Scientist: The target is a Mur ligase N-terminal catalytic domain-containing protein from Nitrospira sp.

Target sequence: MARDPLTVTQLLAALHGQVEVQEQRGDVNRPVHGIADDSRAVTGGSLFVAVKGERVDGHDFIEQAIKAGAGAVIAQAAVASGSVPFVRVADSRKALGLLGSRFYGDPSARLKKSSA

Starting minibinder: MKEFLAEYGLTEEEFDDIIETLRPFVARLKKQGFSEINVKNAIRTPLVTVFDVPYVDSKLVQLVYRVASQ

Backbone model:
């Protein structure tokens, strides 16, 4: 049975008690069709999460992600987001994991994790 | 293979653990009707956040997708 796509608002509920939402701009009641942390992997209606990686900082690619069709942006720094909804969070890498698990399901159900 | 994985900071054992975890996940996503690009995006997230792979690019994601799909 096909399910209605989750909205950004519904996905943000996964952050409650785990990652602080510090700022929210725009209408976050729009559907999410994918989650991407790489602007080159953004498809129409994707939620782009800007994560600072070892080699690149995803914050530098927010404009590219919007141009590629991102419907909303989550970031750790205050940045220009143009006309798309924007959510600033305390820890965008942790947010990426929580949002991905909510959206795609938990891939690590059988994985032994060293997390506390 | 071993030399390729080393560029990403992965041992063969770590890669095997990743595949074992992700194979049923990939199968489930495909059954739900997710496109290949959406399945690859879904793979990227746990590689970064669960397995803490220090460097993830499209080549690694493609390999994981291909092997986990077998």
């Amino acid at each position: 049975m096909a399910r209605d796509p989750l909205t950004v608002t519904q996905l943000l509920a996964a952050l409650h008690g785990q990652v602080e939402v510090q700022e929210q701009r725009g209408d976050v009641n729009r559907p999410v069709h994918g989650i991407a942390d790489d602007s080159r992997a953004v498809t129409g209606g994707s939620l782009f999460v800007a994560v600072k990686g070892e080699r690149v900082d995803g914050h530098d690619f927010i404009e590219q992600a919007i141009k590629a069709g991102a419907g909303a942006v989550i970031a750790q720094a205050a940045v220009a987001s143009g006309s798309v909804p924007f959510v600033r969070v305390a820890d965008s890498r942790k947010a990426l994991g929580l949002l991905g698990s909510r959206f795609y399901g938990d891939p690590s159900a059988r994985l032994k994790k060293s997390s506390a | 293979m071993k030399e390729f994985l080393a560029e990403y900071g992965l041992t063969e054992e770590e890669f095997d653990d990743i595949i074992e975890t992700l194979r049923p996940f990939v199968a489930r996503l495909k059954k739900q009707g997710f496109s290949e690009i959406n399945v690859k995006n879904a793979i990227r997230t746990p590689l970064v956040t669960v397995f803490d792979v220090p460097y993830v690019d499209s080549k690694l994601v493609q390999l994981v997708y291909r092997v986990a799909s077998q």

How does the binder sit?

Colleague: All structures and outcomes here are predictions, not binding measurements. The binder's third helix supplies most of the interface. Its R44 forms salt bridges with target D37 and D38, while T45 and T49 rest against target L96. Binder F25, L29, F34 and A42 gather around target Y104. This design is the first template, and any mutant that outperforms the template replaces it.

Scientist: What if the binder takes A to L at position 42, R to K at 44 and T to W at 49?

Colleague: That mutant underperforms in silico. The original residues meet target Y104, D37, D38, L96 and G97. Bulkier replacements may crowd the interface, but no reliable pose emerges to show it.

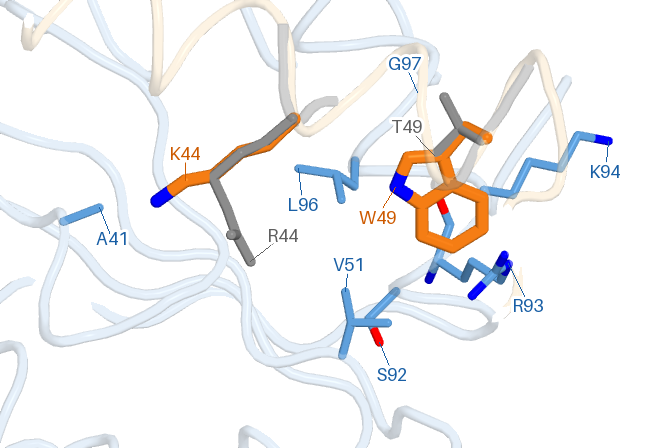
T to W at 49 and R to K at 44, overlaid on the template's pose, with old side chains gray, new ones orange and target residues, including R93, L96 and G97, blue. In every panel, a dashed line is a polar contact in that particular model; only those that persist from model to model count as bonds in the text.

Scientist: And A to G at position 42, R to T at 44 and Y to F at 55?

Colleague: It underperforms badly, and its placement is uncertain. Threonine cannot keep R44's salt bridges, and glycine may loosen the helix. Binder Y55, against target R55, also changes, so the cause is unresolved.

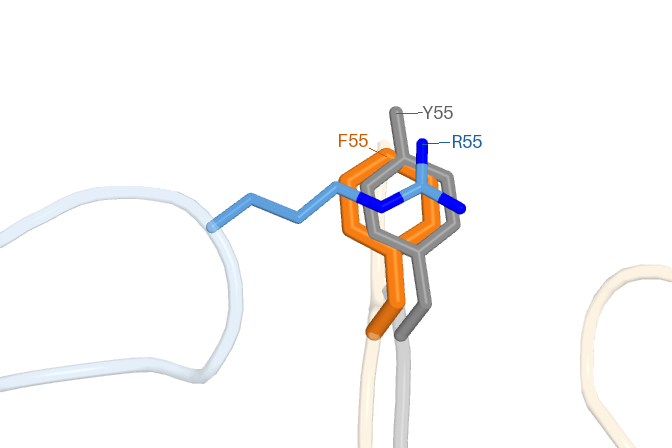
Y to F at 55, overlaid on the template's pose beside target R55.

Scientist: What about F to L at position 51?

Colleague: It underperforms, with no dependable pose. F51, in helix 3, has no steady target contact, so contacts don't explain this.

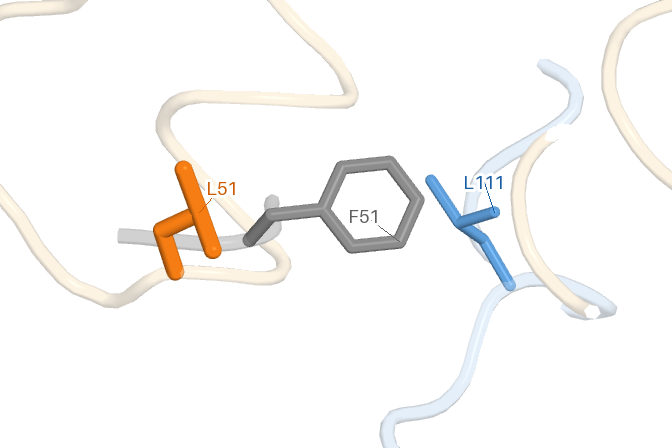
F to L at 51, with target L111.

Scientist: V to I at position 48?

Colleague: This outperforms in silico and becomes the template. Valine's backbone hydrogen-bonds to target R93, whereas isoleucine nestles against that residue. Its extra carbon may improve the fit along the arginine's long side chain.

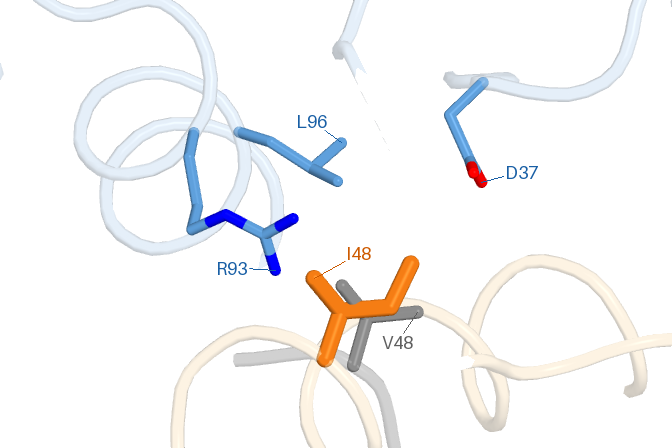
V to I at 48, with target D37, R93 and L96.

Scientist: N to W at position 38, T to F at 49 and P to R at 54?

Colleague: The mutant underperforms by a wide margin. Binder N38 grazes target H33 and Y104, T49 meets R93, L96 and G97, and loop residue P54 skims E54. Large rings may not fit, though the new arrangement is uncertain.

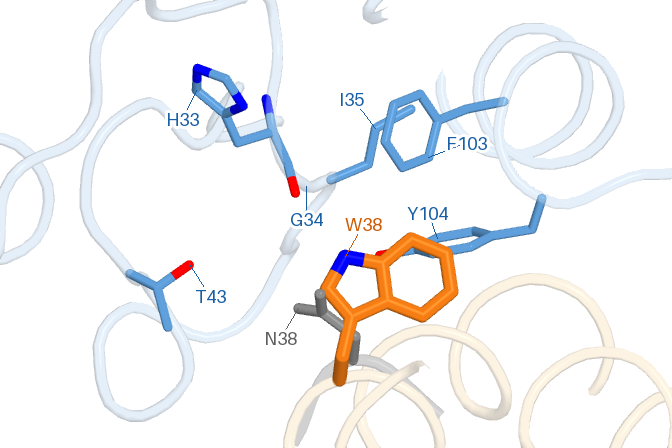
N to W at 38, overlaid on the template's pose near target H33 and Y104.

Scientist: L to F at position 29, T to V at 49 and P to L at 54?

Colleague: It also underperforms heavily. L29, in helix 2, normally touches target Y104. Phenylalanine might disturb that fit, but three mutations and no trustworthy pose leave this open.

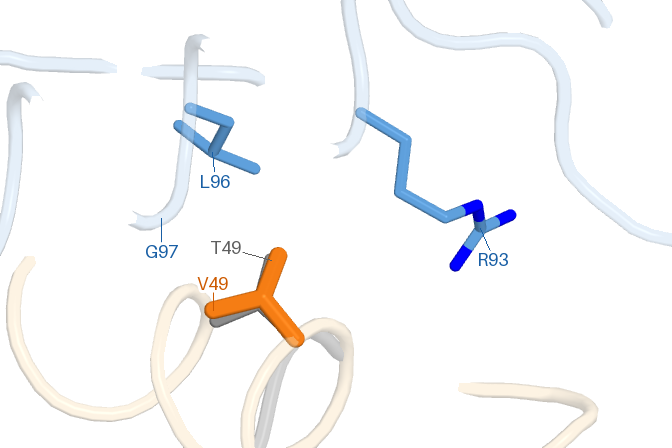
T to V at 49, overlaid on the template's pose near target R93, L96 and G97.

Scientist: F to H at position 25, I to E at 37 and R to K at 44?

Colleague: Together they underperform. Binder F25 covers target Y104, D106 and P107, I37 touches A41, and R44 pairs with D37. Making hydrophobic positions polar could cost packing, although the mutant cannot be placed reliably.

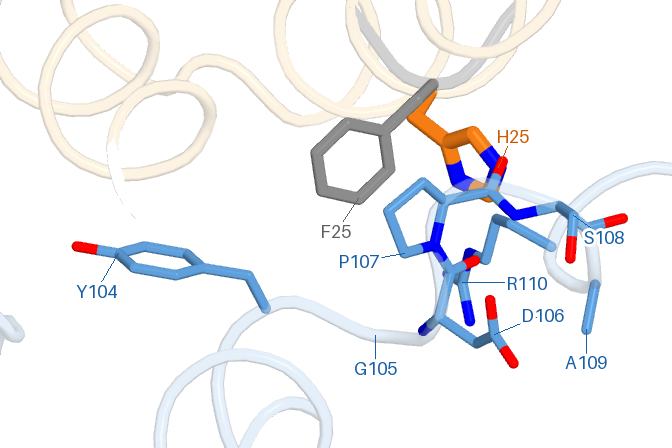
F to H at 25, overlaid on the template's pose near target Y104, D106 and P107.

Scientist: F to Y at position 15, T to I at 45 and S to Q at 69?

Colleague: This strongly outperforms in silico, and all three enter the template. Where T45 touches only target L96, I45 reaches I35, L96, G100 and Y104, a largely nonpolar patch. Binder F34 gains target F103, and N38 now hydrogen-bonds to target Y104 and the H33 backbone. Positions 15 and 69 make no lasting contact, so I45 is a plausible contributor, though it is not isolated.

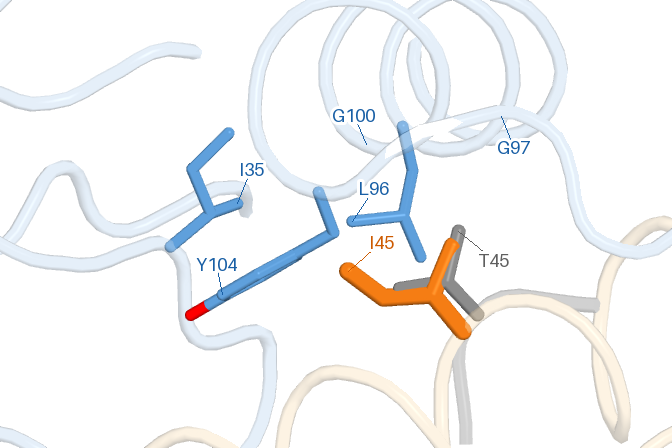
T to I at 45, with target I35, L96, G100 and Y104.

Scientist: How does R to Y at position 44 fare?

Colleague: It underperforms sharply. Tyrosine still lies against target D37 and D38, but the salt bridge to D37 disappears, and binder N41 loses target A36. This single mutation suggests that the acidic loop favors a positive partner.

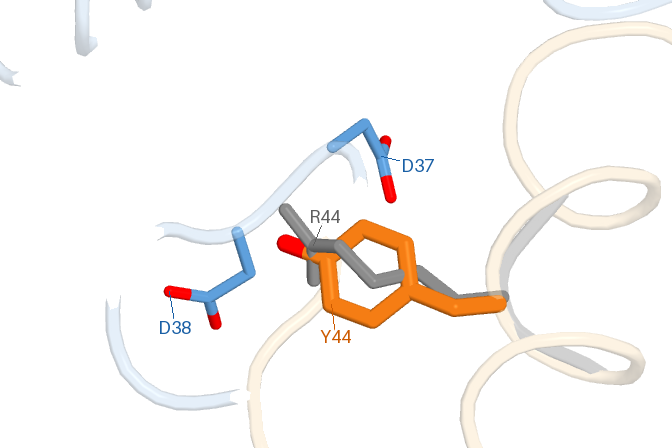
R to Y at 44, with target D37 and D38.

Scientist: L to S at position 29, R to N at 44 and I to L at 48?

Colleague: That mutant greatly underperforms and has no convincing pose. Serine offers target Y104 less surface, and asparagine lacks the charge for D37. Leucine reshapes a position whose backbone hydrogen-bonds to target R93 in this template. Any could contribute.

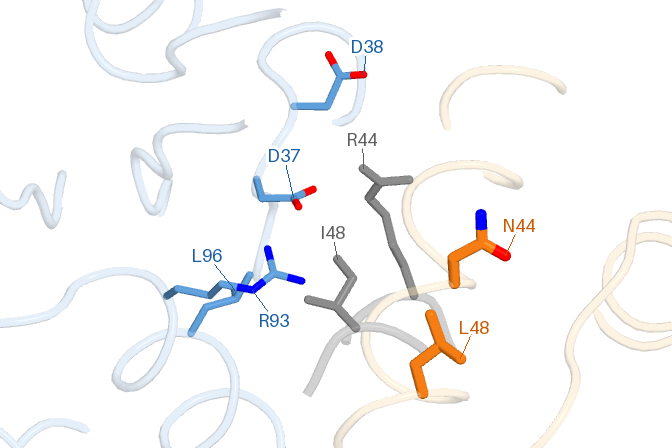
R to N at 44 and I to L at 48, with target D37, D38, R93 and L96.

Scientist: V to H at position 50?

Colleague: It comes out about level, so the template stays. Valine has no steady contact and histidine only brushes target S108, while binder D52 loses its salt bridge to target R93.

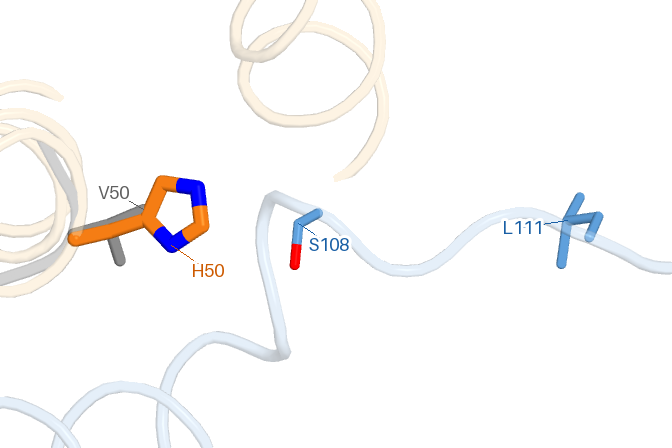
V to H at 50, with target S108 and L111.

Scientist: P to A at position 46, V to H at 50 and V to E at 67?

Colleague: The combination outperforms and is carried forward whole. A46 keeps proline's contact with target P107, H50 joins it, and position 67 stays off the interface. Binder N41 trades contact with target A36 for a hydrogen bond to the I35 backbone, while I45 loses target G100 and I48 its bond to R93. Alanine may suit the helix better than proline. Since H50 alone is neutral, the gain probably needs at least one other mutation.

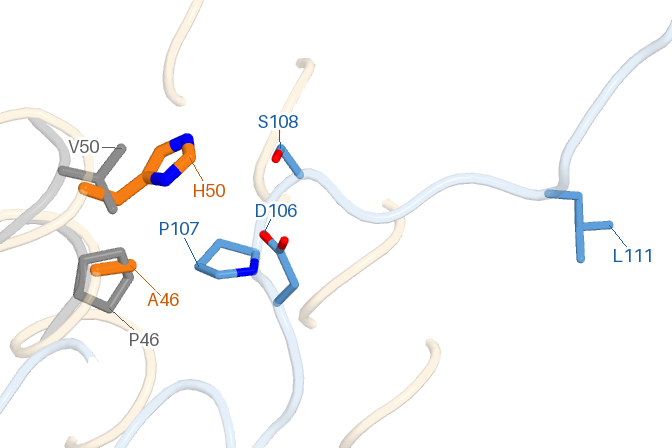
V to H at 50 and P to A at 46, with target P107 and S108.

Scientist: E to S at position 20?

Colleague: Performance hardly moves, and the template is kept. Neither residue engages the target from this helix 2 position, though binder I48 regains its backbone bond to target R93.

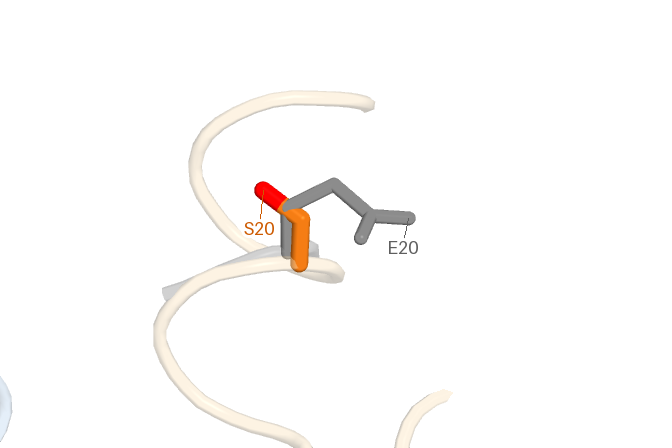
E to S at 20, with no target residue close enough to draw.

Scientist: F to V at position 25, A to E at 42 and I to M at 45?

Colleague: This underperforms severely in silico. All three original residues touch target Y104. The mutant's pose is unreliable, but losing a ring and putting a charge into that hydrophobic cluster could both hurt.

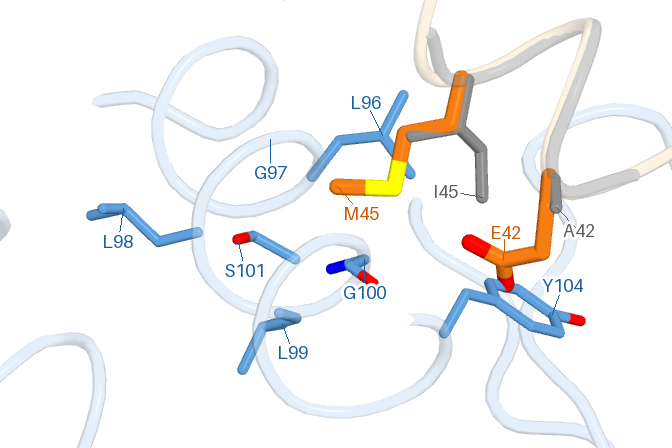
I to M at 45 and A to E at 42, overlaid on the template's pose near target L96, G100 and Y104.

Scientist: N to D at position 38, T to D at 49 and P to H at 54?

Colleague: It underperforms. The aspartate at 38 keeps target Y104 but loses the H33 backbone bond, perhaps because it lacks asparagine's donor group. D49 keeps target G97 but loses L96, and position 54 still skims E54. Binder R44 also loses target D38. Contacts regained by binder I45, I48 and D52 apparently don't compensate.

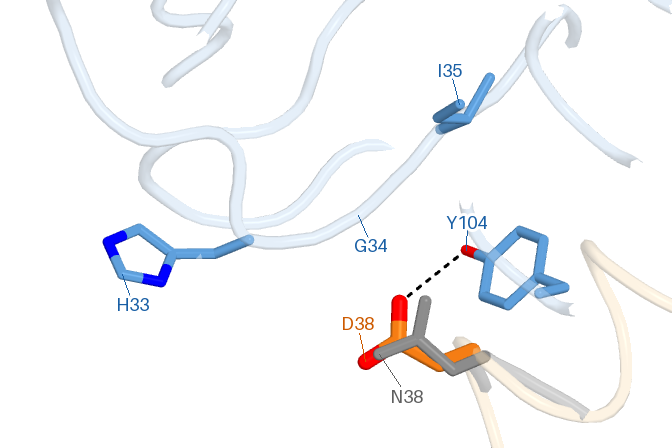
N to D at 38, with target H33 and Y104.

Scientist: N to K at position 41, A to V at 42 and I to M at 48?

Colleague: The mutant underperforms by a long way, with no clear placement. Binder N41 hydrogen-bonds to the backbone of target I35 and A41, A42 abuts Y104, and I48 lightly touches D37 and R93. Lysine probably cannot reproduce those bonds, and valine may crowd Y104.

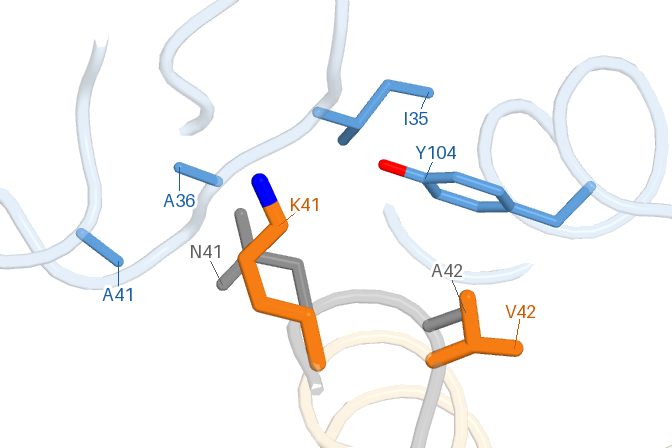
N to K at 41 and A to V at 42, with target I35, A41 and Y104.

Scientist: K to S at position 2, T to V at 49 and H to Q at 50?

Colleague: It roughly matches the template, which stays. V49 retains target L96 and G97, Q50 retains P107, and position 2 has no steady contact. Binder L22 gains target P107, and I48 and D52 regain their bonds to R93, without net benefit.

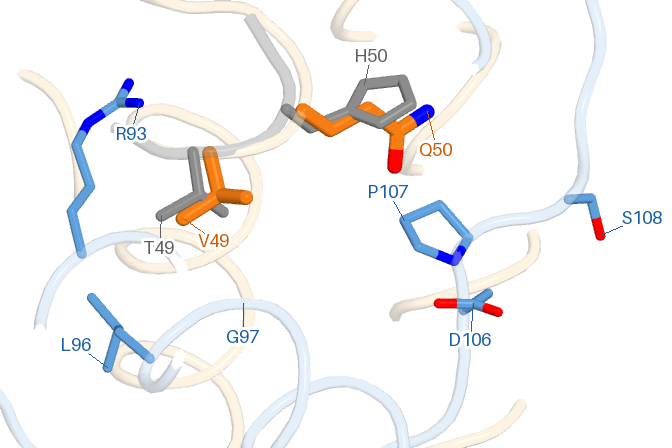
T to V at 49 and H to Q at 50, with target L96, G97 and P107.

Scientist: Which design is best overall?

Colleague: The template carrying Y15, I45, A46, I48, H50, E67 and Q69. It far outperforms the start in silico, with a confidently predicted interface.

Its sequence: MKEFLAEYGLTEEEYDDIIETLRPFVARLKKQGFSEINVKNAIRIALITHFDVPYVDSKLVQLVYREAQQ

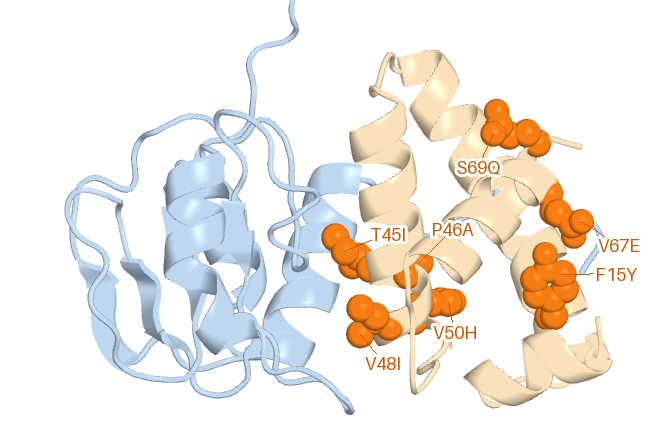
The final complex, with the target pale blue, the binder pale orange and side chains that differ from the start as orange spheres.

Scientist: What does this target want from a binder?

Colleague: The predictions favor a hydrophobic cluster around target Y104, built from binder F25, L29, F34, a small A42 and I45, which also reaches target I35 and L96. Beside it, they favor arginine at 44 for the acidic loop, and asparagines at 38 and 41 for bonds to the target backbone. Isoleucine is preferred to valine at 48. Position 49 accepts compact threonine or valine, while A46 and histidine or glutamine at 50 suit target P107.

The clearest changes to avoid are tyrosine at 44 and leucine at 51. Large rings or acids at 38 and 49, lysine at 41, and polar replacements in the hydrophobic cluster also look unfavorable, though that evidence comes only from combined mutations.